# Designing a minibinder against a BolA family regulator

The target is a BolA family transcriptional regulator from Alphaproteobacteria.

Target sequence: MNRDSRKERIEKTLQSFFSPKLLIVRDDSKKHEGHNQIGEHEKETHFYIQMRLNDHKTTNKVNLHRKVYSLLNSEFSSGLHALELDIKSI

Starting binder sequence: MLKLIGKLGDYEFYLEHEEIDGNDRYSFFVLSDDDDSDYMVASTDEEEIMLKVYKTKRKVIRELERKKQ

In silico complex, binder last:
Amino acid sequence: MNRDSRKERIEKTLQSFFSPKLLIVRDDSKKHEGHNQIGEHEKETHFYIQMRLNDHKTTNKVNLHRKVYSLLNSEFSSGLHALELDIKSI
Amino acid sequence: MLKLIGKLGDYEFYLEHEEIDGNDRYSFFVLSDDDDSDYMVASTDEEEIMLKVYKTKRKVIRELERKKQ
């Protein structure tokens, strides 16, 4: 069903593109009270992502993070306010 | 458009501004030689990103002081 949450869409997108060894996508929206309390449509506004890649460390770290952001541009356009990334290559 | 906004020890701090559908997005990077210390956050809220910058610099300062022991 296409009632996927933003969490599920992010998981699918990153899993498909990176095939990571570990992927954790955590909705942190409750921790940011006081800044974005505008209603029910302001759910899933803040995410933490931990990702561990199979690839060797030769990948440029800045470009890696930029790729993640670009893959999620549609989410930023539709209500994602903040994204915190913890990405490493193993 | 990636701008270096500071250095602390081996840590380098960068800020990047982008426009997405007419709105700003701020990306804050913390890069170091130690892969375990790399950190990045992006936000459409300038006040929120500035708070993250502040908090992150404080954490790095404390970490660097521990390493000097």
């Amino acid at each position: 069903m296409n009632r996927d949450s933003r969490k599920e869409r992010i998981e699918k997108t990153l899993q498909s593109f990176f095939s990571p060894k570990l992927l954790i996508v955590r909705d942190d929206s409750k921790k940011h009270e006081g800044h974005n309390q505008i209603g029910e449509h302001e759910k899933e506004t803040h995410f933490y992502i931990q990702m561990r890649l199979n690839d060797h460390k030769t990948t440029n770290k800045v470009n890696l993070h930029r790729k993640v952001y670009s893959l999620l541009n549609s989410e930023f356009s539709s209500g994602l306010h903040a994204l915190e990334l913890d990405i490493k290559s193993i | 458009m990636l701008k270096l906004i500071g250095k602390l020890g081996d840590y380098e701090f960068y800020l990047e501004h982008e426009e997405i559908d007419g709105n700003d997005r701020y990306s804050f990077f913390v890069l170091s030689d130690d892969d375990d210390s790399d950190y990045m956050v992006a936000s459409t809220d300038e006040e929120e990103i500035m708070l993250k910058v502040y908090k992150t610099k404080r954490k790095v300062i404390r970490e660097l002081e521990r390493k000097k022991q």

All structures and binding changes described here are a computer model's predictions, and none has been measured.

## The binder's fourth strand and its neighbours

The first mutant is D35E/A42L. Binder D35, in a loop, forms a salt bridge with target K61. A42, in the fourth strand, rests against target Y69 and hydrogen-bonds through its backbone to Y69 and to the backbone of target L83. The pair is predicted to weaken binding greatly, and the model can no longer place the binder reliably. Leucine may fit poorly where the two backbones meet, though this mutant alone cannot separate the changes.

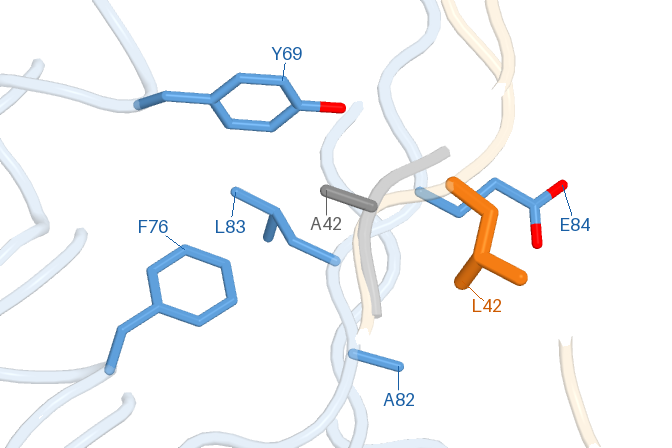
A42L laid onto the earlier design's pose near target Y69, F76 and L83, with the old side chain gray, the new one orange and target residues blue. Each close-up shows one of several predicted models, with close polar atoms joined by dashes; only those that persist from model to model count as bonds in the text.

Next comes S43A/E48K. Binder S43 hydrogen-bonds to the backbone of target H81 and touches target A82, while E48, in the binder's helix, hydrogen-bonds to target H46. This mutant is predicted to bind far worse, with no dependable docking. Alanine lacks the hydroxyl and lysine reverses the charge, so either polar contact could be the one that is missed.

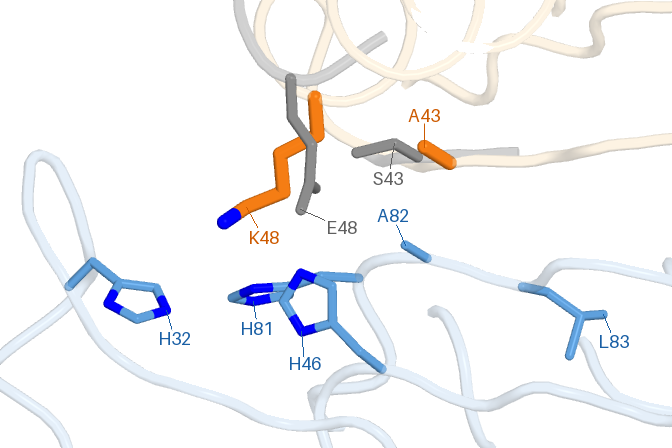
S43A and E48K beside target H46, H81 and A82.

R25E/E48D shortens the same helix residue that reaches target H46 and also replaces R25, which extends from the binder's third strand to lie over target Y69 and F76 and hydrogen-bond to target N73. Predicted binding drops sharply, and the binding mode becomes uncertain. Arginine's long, flat-tipped cation suits aromatic rings in a way a carboxylate does not, although the shorter reach at 48 may contribute too.

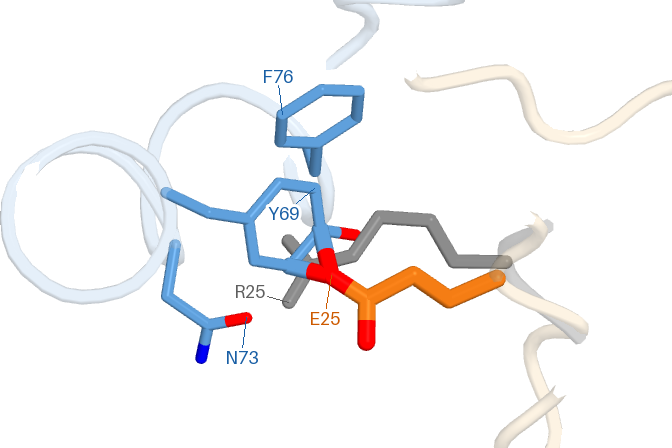
R25E with target Y69, N73 and F76.

D35E/A42I returns to the binder's salt bridge with target K61 and the alanine beside target Y69 and L83. Predicted binding is essentially unchanged, so the starting design remains the best design so far. I42 keeps the backbone pairing and touches target Y69, F76 and L83. However, E35 only leans on K61, binder residues 41 and 42 lose their backbone bonds to Y69, and S43 leaves target A82. Since the first mutant also carries D35E, the difference between them lies in isoleucine versus leucine. A β-branched side chain probably suits this strand position better.

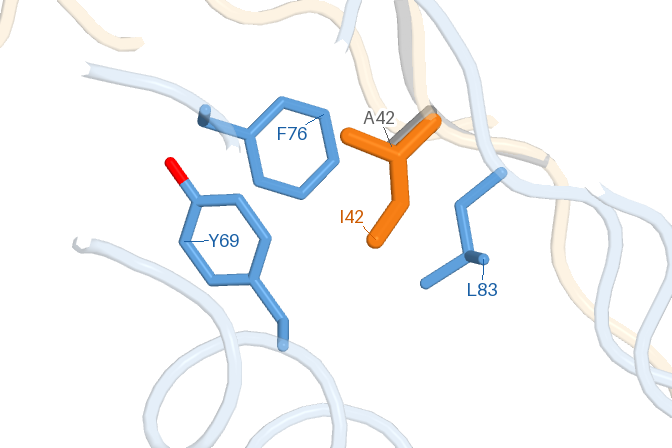
A42I among target Y69, F76 and L83.

## Facing the target's helix

In D21P/D38W, the binder gives up a loop aspartate that hydrogen-bonds to target S77, and a fourth-strand aspartate that lies against target K61 and forms a salt bridge with it. The result is much weaker predicted binding and no trustworthy placement. Proline could distort the loop, and tryptophan could crowd the lysine.

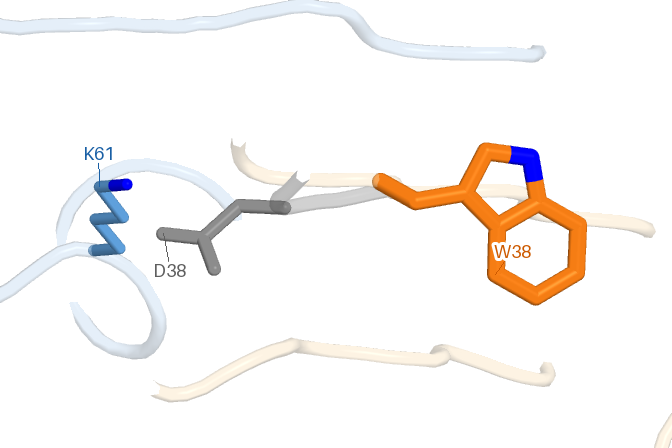
D38W next to target K61.

I20L/D38L replaces that same partner of target K61, along with binder I20, which only grazes target N73 and S77. The model predicts far worse binding and does not settle on an arrangement. The change at 20 is chemically mild, which casts suspicion on a bulky, nonpolar residue at 38, but neither change is tested alone.

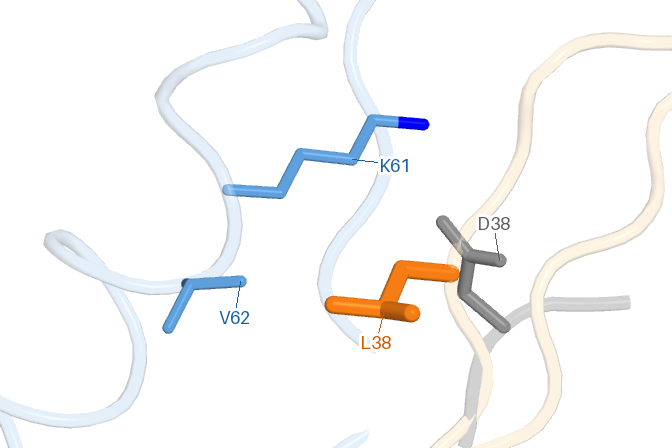
D38L near target K61 and V62.

R25F/M40I changes the binder's arginine over target Y69, N73 and F76, together with M40, which lies against target H65 and pairs backbone to backbone with target L85. These changes are predicted to weaken binding. I40 keeps methionine's contacts, but F25 retains only F76. Elsewhere, binder D36 leaves target K88 and V41 loses its backbone bond to Y69. A ring apparently replaces only part of what arginine does, since it offers no hydrogen bond to N73.

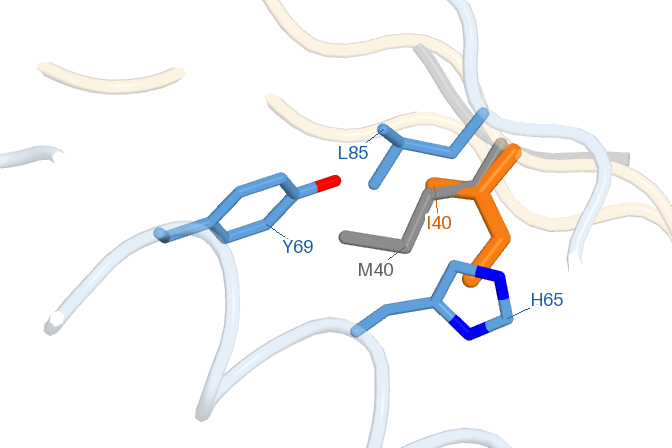
M40I with target H65, Y69 and L85.

D38W/S43H combines changes at the binder's salt bridge to target K61 and at the serine beside target H81 and A82. It is predicted to bind much worse, and its position on the target is unresolved. Both mutants containing W38 behave this way, which suggests that tryptophan is poorly accommodated, although each has a second change.

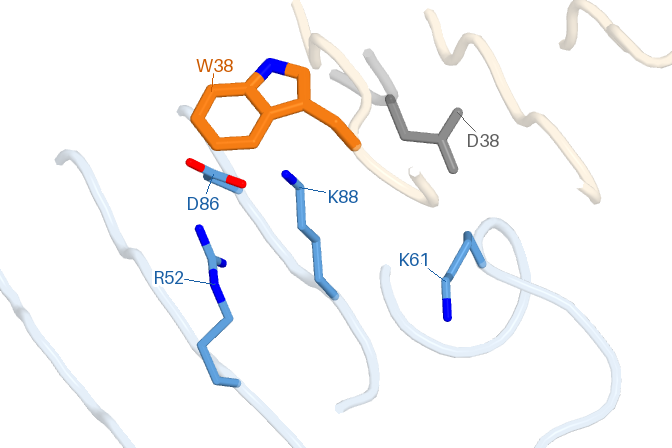
D38W with target R52, K61, D86 and K88.

## Along the target's strand

S43H/E48L alters the binder residues that hydrogen-bond to the backbone of target H81 and to target H46. Binding is predicted to weaken. H43 preserves the bond to H81 and touches both H81 and A82, and binder A42 gains contact with target F76, but L48 finds no lasting partner. Losing the H46 bond is a plausible cost. Because this mutant still docks, H43 alone is unlikely to explain the previous result.

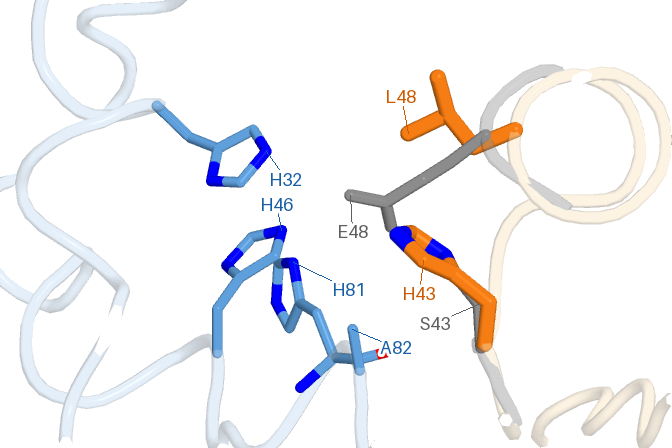
S43H and E48L near target H46, H81 and A82.

In F28L/Y39V, binder F28 has no regular contact with the target, whereas Y39 lies against target E84 and hydrogen-bonds to it. The mutant is predicted to bind worse. The binder shifts: V39 meets target K61, V41 takes up contacts with target H65 and L85, and S43 pairs with the backbone of target L83. M40 leaves H65, D36 leaves target K88, and the salt bridge from D38 to K61 breaks. This looks like a slip in strand register, perhaps because F28 helps support the binder's own fold.

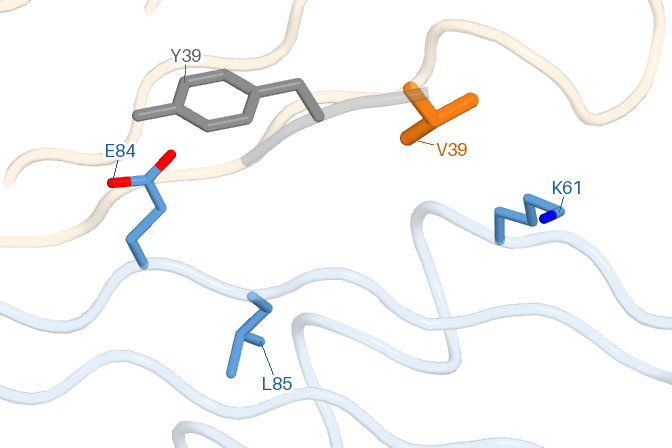
Y39V with target K61, E84 and L85.

R25V/Y39K removes the binder's arginine from target Y69, N73 and F76 and its tyrosine from target E84. Weaker binding is predicted, and the docking is unreliable. Lysine could in principle pair with E84, but valine is probably too short to do arginine's job.

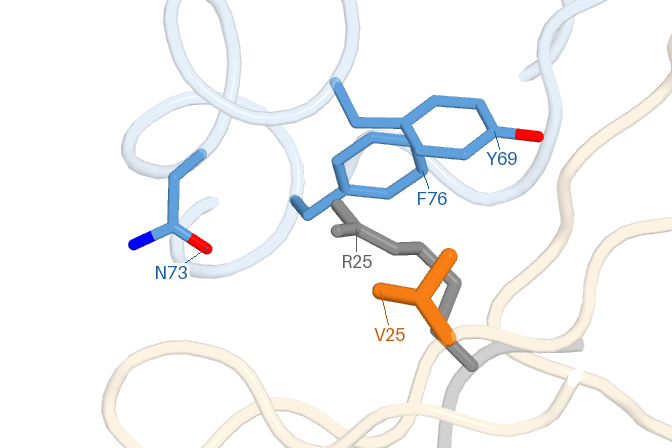
R25V beside target Y69, N73 and F76.

D38E/Y39L lengthens the binder's acid at target K61 and replaces the tyrosine at target E84. The prediction shows no real difference in binding. E38 keeps the salt bridge, and L39 still touches E84 without a hydrogen bond, so the tyrosine hydroxyl seems dispensable.

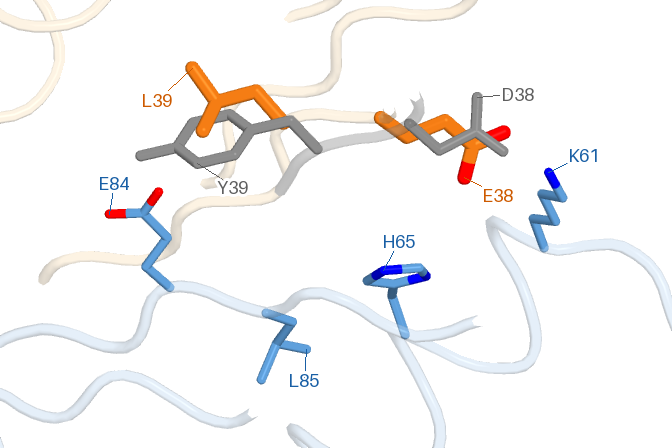
D38E and Y39L with target K61, H65, E84 and L85.

S43Q/E48L again changes the binder's hydrogen-bonding partners for target H81 and H46. It is predicted to weaken binding severely, leaving no credible docked structure. Only residue 43 distinguishes it from S43H/E48L, so glutamine is tolerated less well than histidine in this background. Its more flexible side chain may hold the H81 backbone less readily.

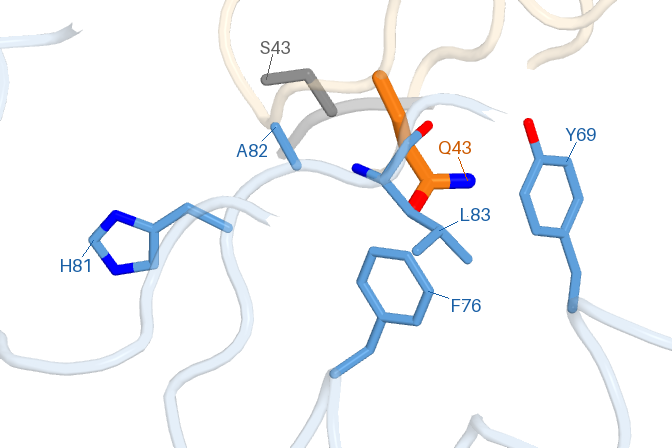
S43Q laid onto the earlier design's pose, near target H81, A82 and L83.

## The fourth strand and its flanking loops

Y39V/M40S changes adjacent binder residues: the tyrosine on target E84, and the methionine that touches target H65 and pairs with target L85. Together they are predicted to strengthen binding, and this mutant becomes the best design so far, with both changes carried forward. V39 touches target D86. S40 keeps the L85 pairing while nestling against target H65 and Y69 and hydrogen-bonding to both. A small hydroxyl plausibly satisfies these polar rings as methionine and isoleucine cannot. Still, serine is not tested alone, and V39 may behave differently here than it does alongside F28L.

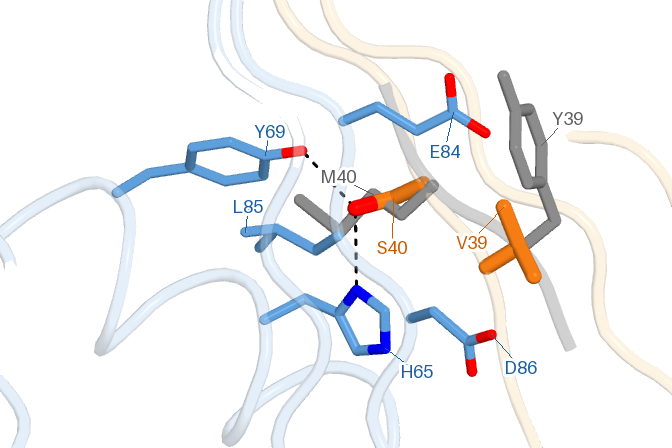
Y39V and M40S with target H65, Y69, E84, L85 and D86.

On this new background, S43K/D45E replaces the binder's serine at target H81 and A82 and a loop aspartate with no persistent target contact. Predicted binding falls far below that of the best design so far. Neither new residue engages the target, and the links from binder D38, A42 and E48 to target K61, Y69 and H46, respectively, disappear. Lysine probably cannot stand in for the serine, loosening the strand.

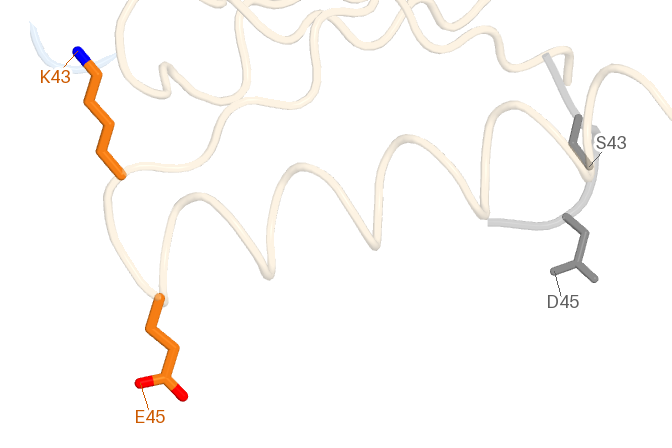
S43K and D45E, with the old binder laid onto the new pose and no target residue close enough to be drawn.

R25S/S37I changes the binder's arginine at target Y69, N73 and F76 and a loop serine that just brushes target K88. This mutant is predicted to bind worse than the best design so far. Neither replacement holds a target contact, and binder I20 comes away from N73. As with the other substitutions at 25, the loss of arginine is a likely cause.

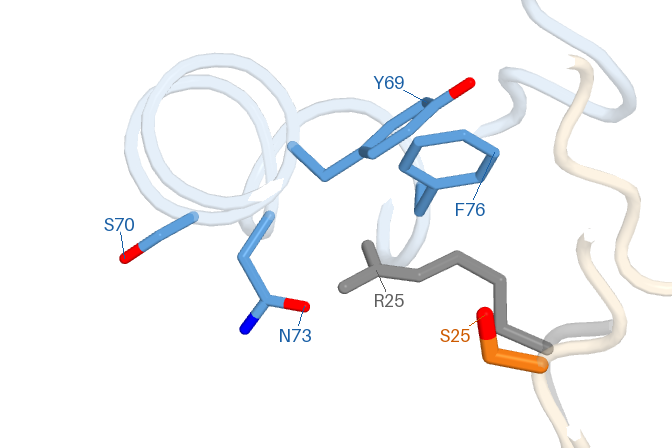
R25S with target Y69, S70, N73 and F76.

S37V/D38A changes that loop serine near target K88 and the binder aspartate paired with target K61. The combination is predicted to strengthen binding, and both changes are kept. V37 settles against target K61, V62 and H65, while A38 makes no lasting contact and binder D36 takes over the salt bridge. Binder F29 extends its contacts to target R66 and Y69. In exchange, binder L2 leaves V62, S40 lies less closely against Y69, and A42 loses its backbone bond to Y69. The loop appears to rearrange, perhaps helped by the small residue at 38. Since an acid there proves dispensable, bulk is a better explanation than lost charge for the leucine and tryptophan mutants.

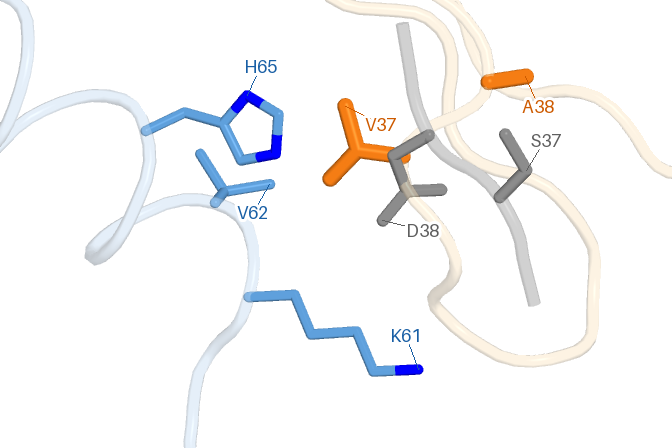
S37V and D38A near target K61, V62 and H65, with the old binder laid onto the new pose.

## The whole interface

The best design overall carries S37V/D38A/Y39V/M40S. It is predicted to bind far better than the starting design, and its interface is modelled with confidence.

Final binder sequence: MLKLIGKLGDYEFYLEHEEIDGNDRYSFFVLSDDDDVAVSVASTDEEEIMLKVYKTKRKVIRELERKKQ

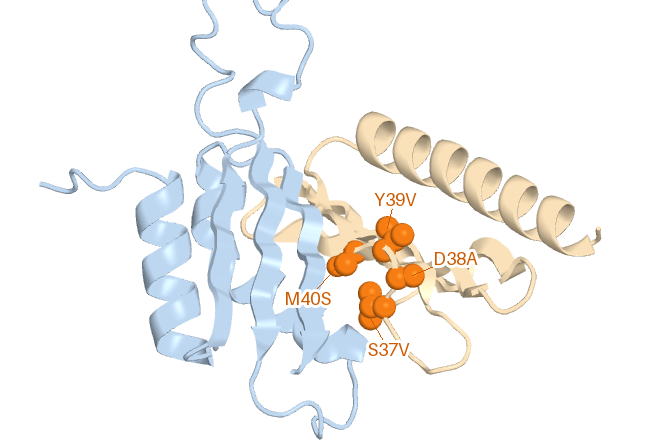
The final complex, with the target pale blue, the binder pale orange and side chains that differ from the start shown as orange spheres.

## What this target wants from a binder

The predictions favor a binder strand that pairs with the target's backbone, using binder residues 40, 42 and 44 against target L85, L83 and H81. Along it, they favor a small hydroxyl at 40 for target H65 and Y69, alanine or isoleucine at 42, and serine at 43 for the H81 backbone. Position 39 does not need tyrosine.

Against the target's helix, the favored design keeps R25 across Y69, N73 and F76, and covers the V62 area with nonpolar F29, L31 and V37. Its acids are D36 for target K61, E16 for target R66 and E48 for target H46. Of these contacts, those from 16, 29, 31 and 36 are never tested by substitution.

The predictions argue against leucine at 42, bulky nonpolar residues at 38, long flexible ones at 43, and replacing R25 or E48. Because every mutant carries two changes, most of these preferences are inferences from recurring patterns.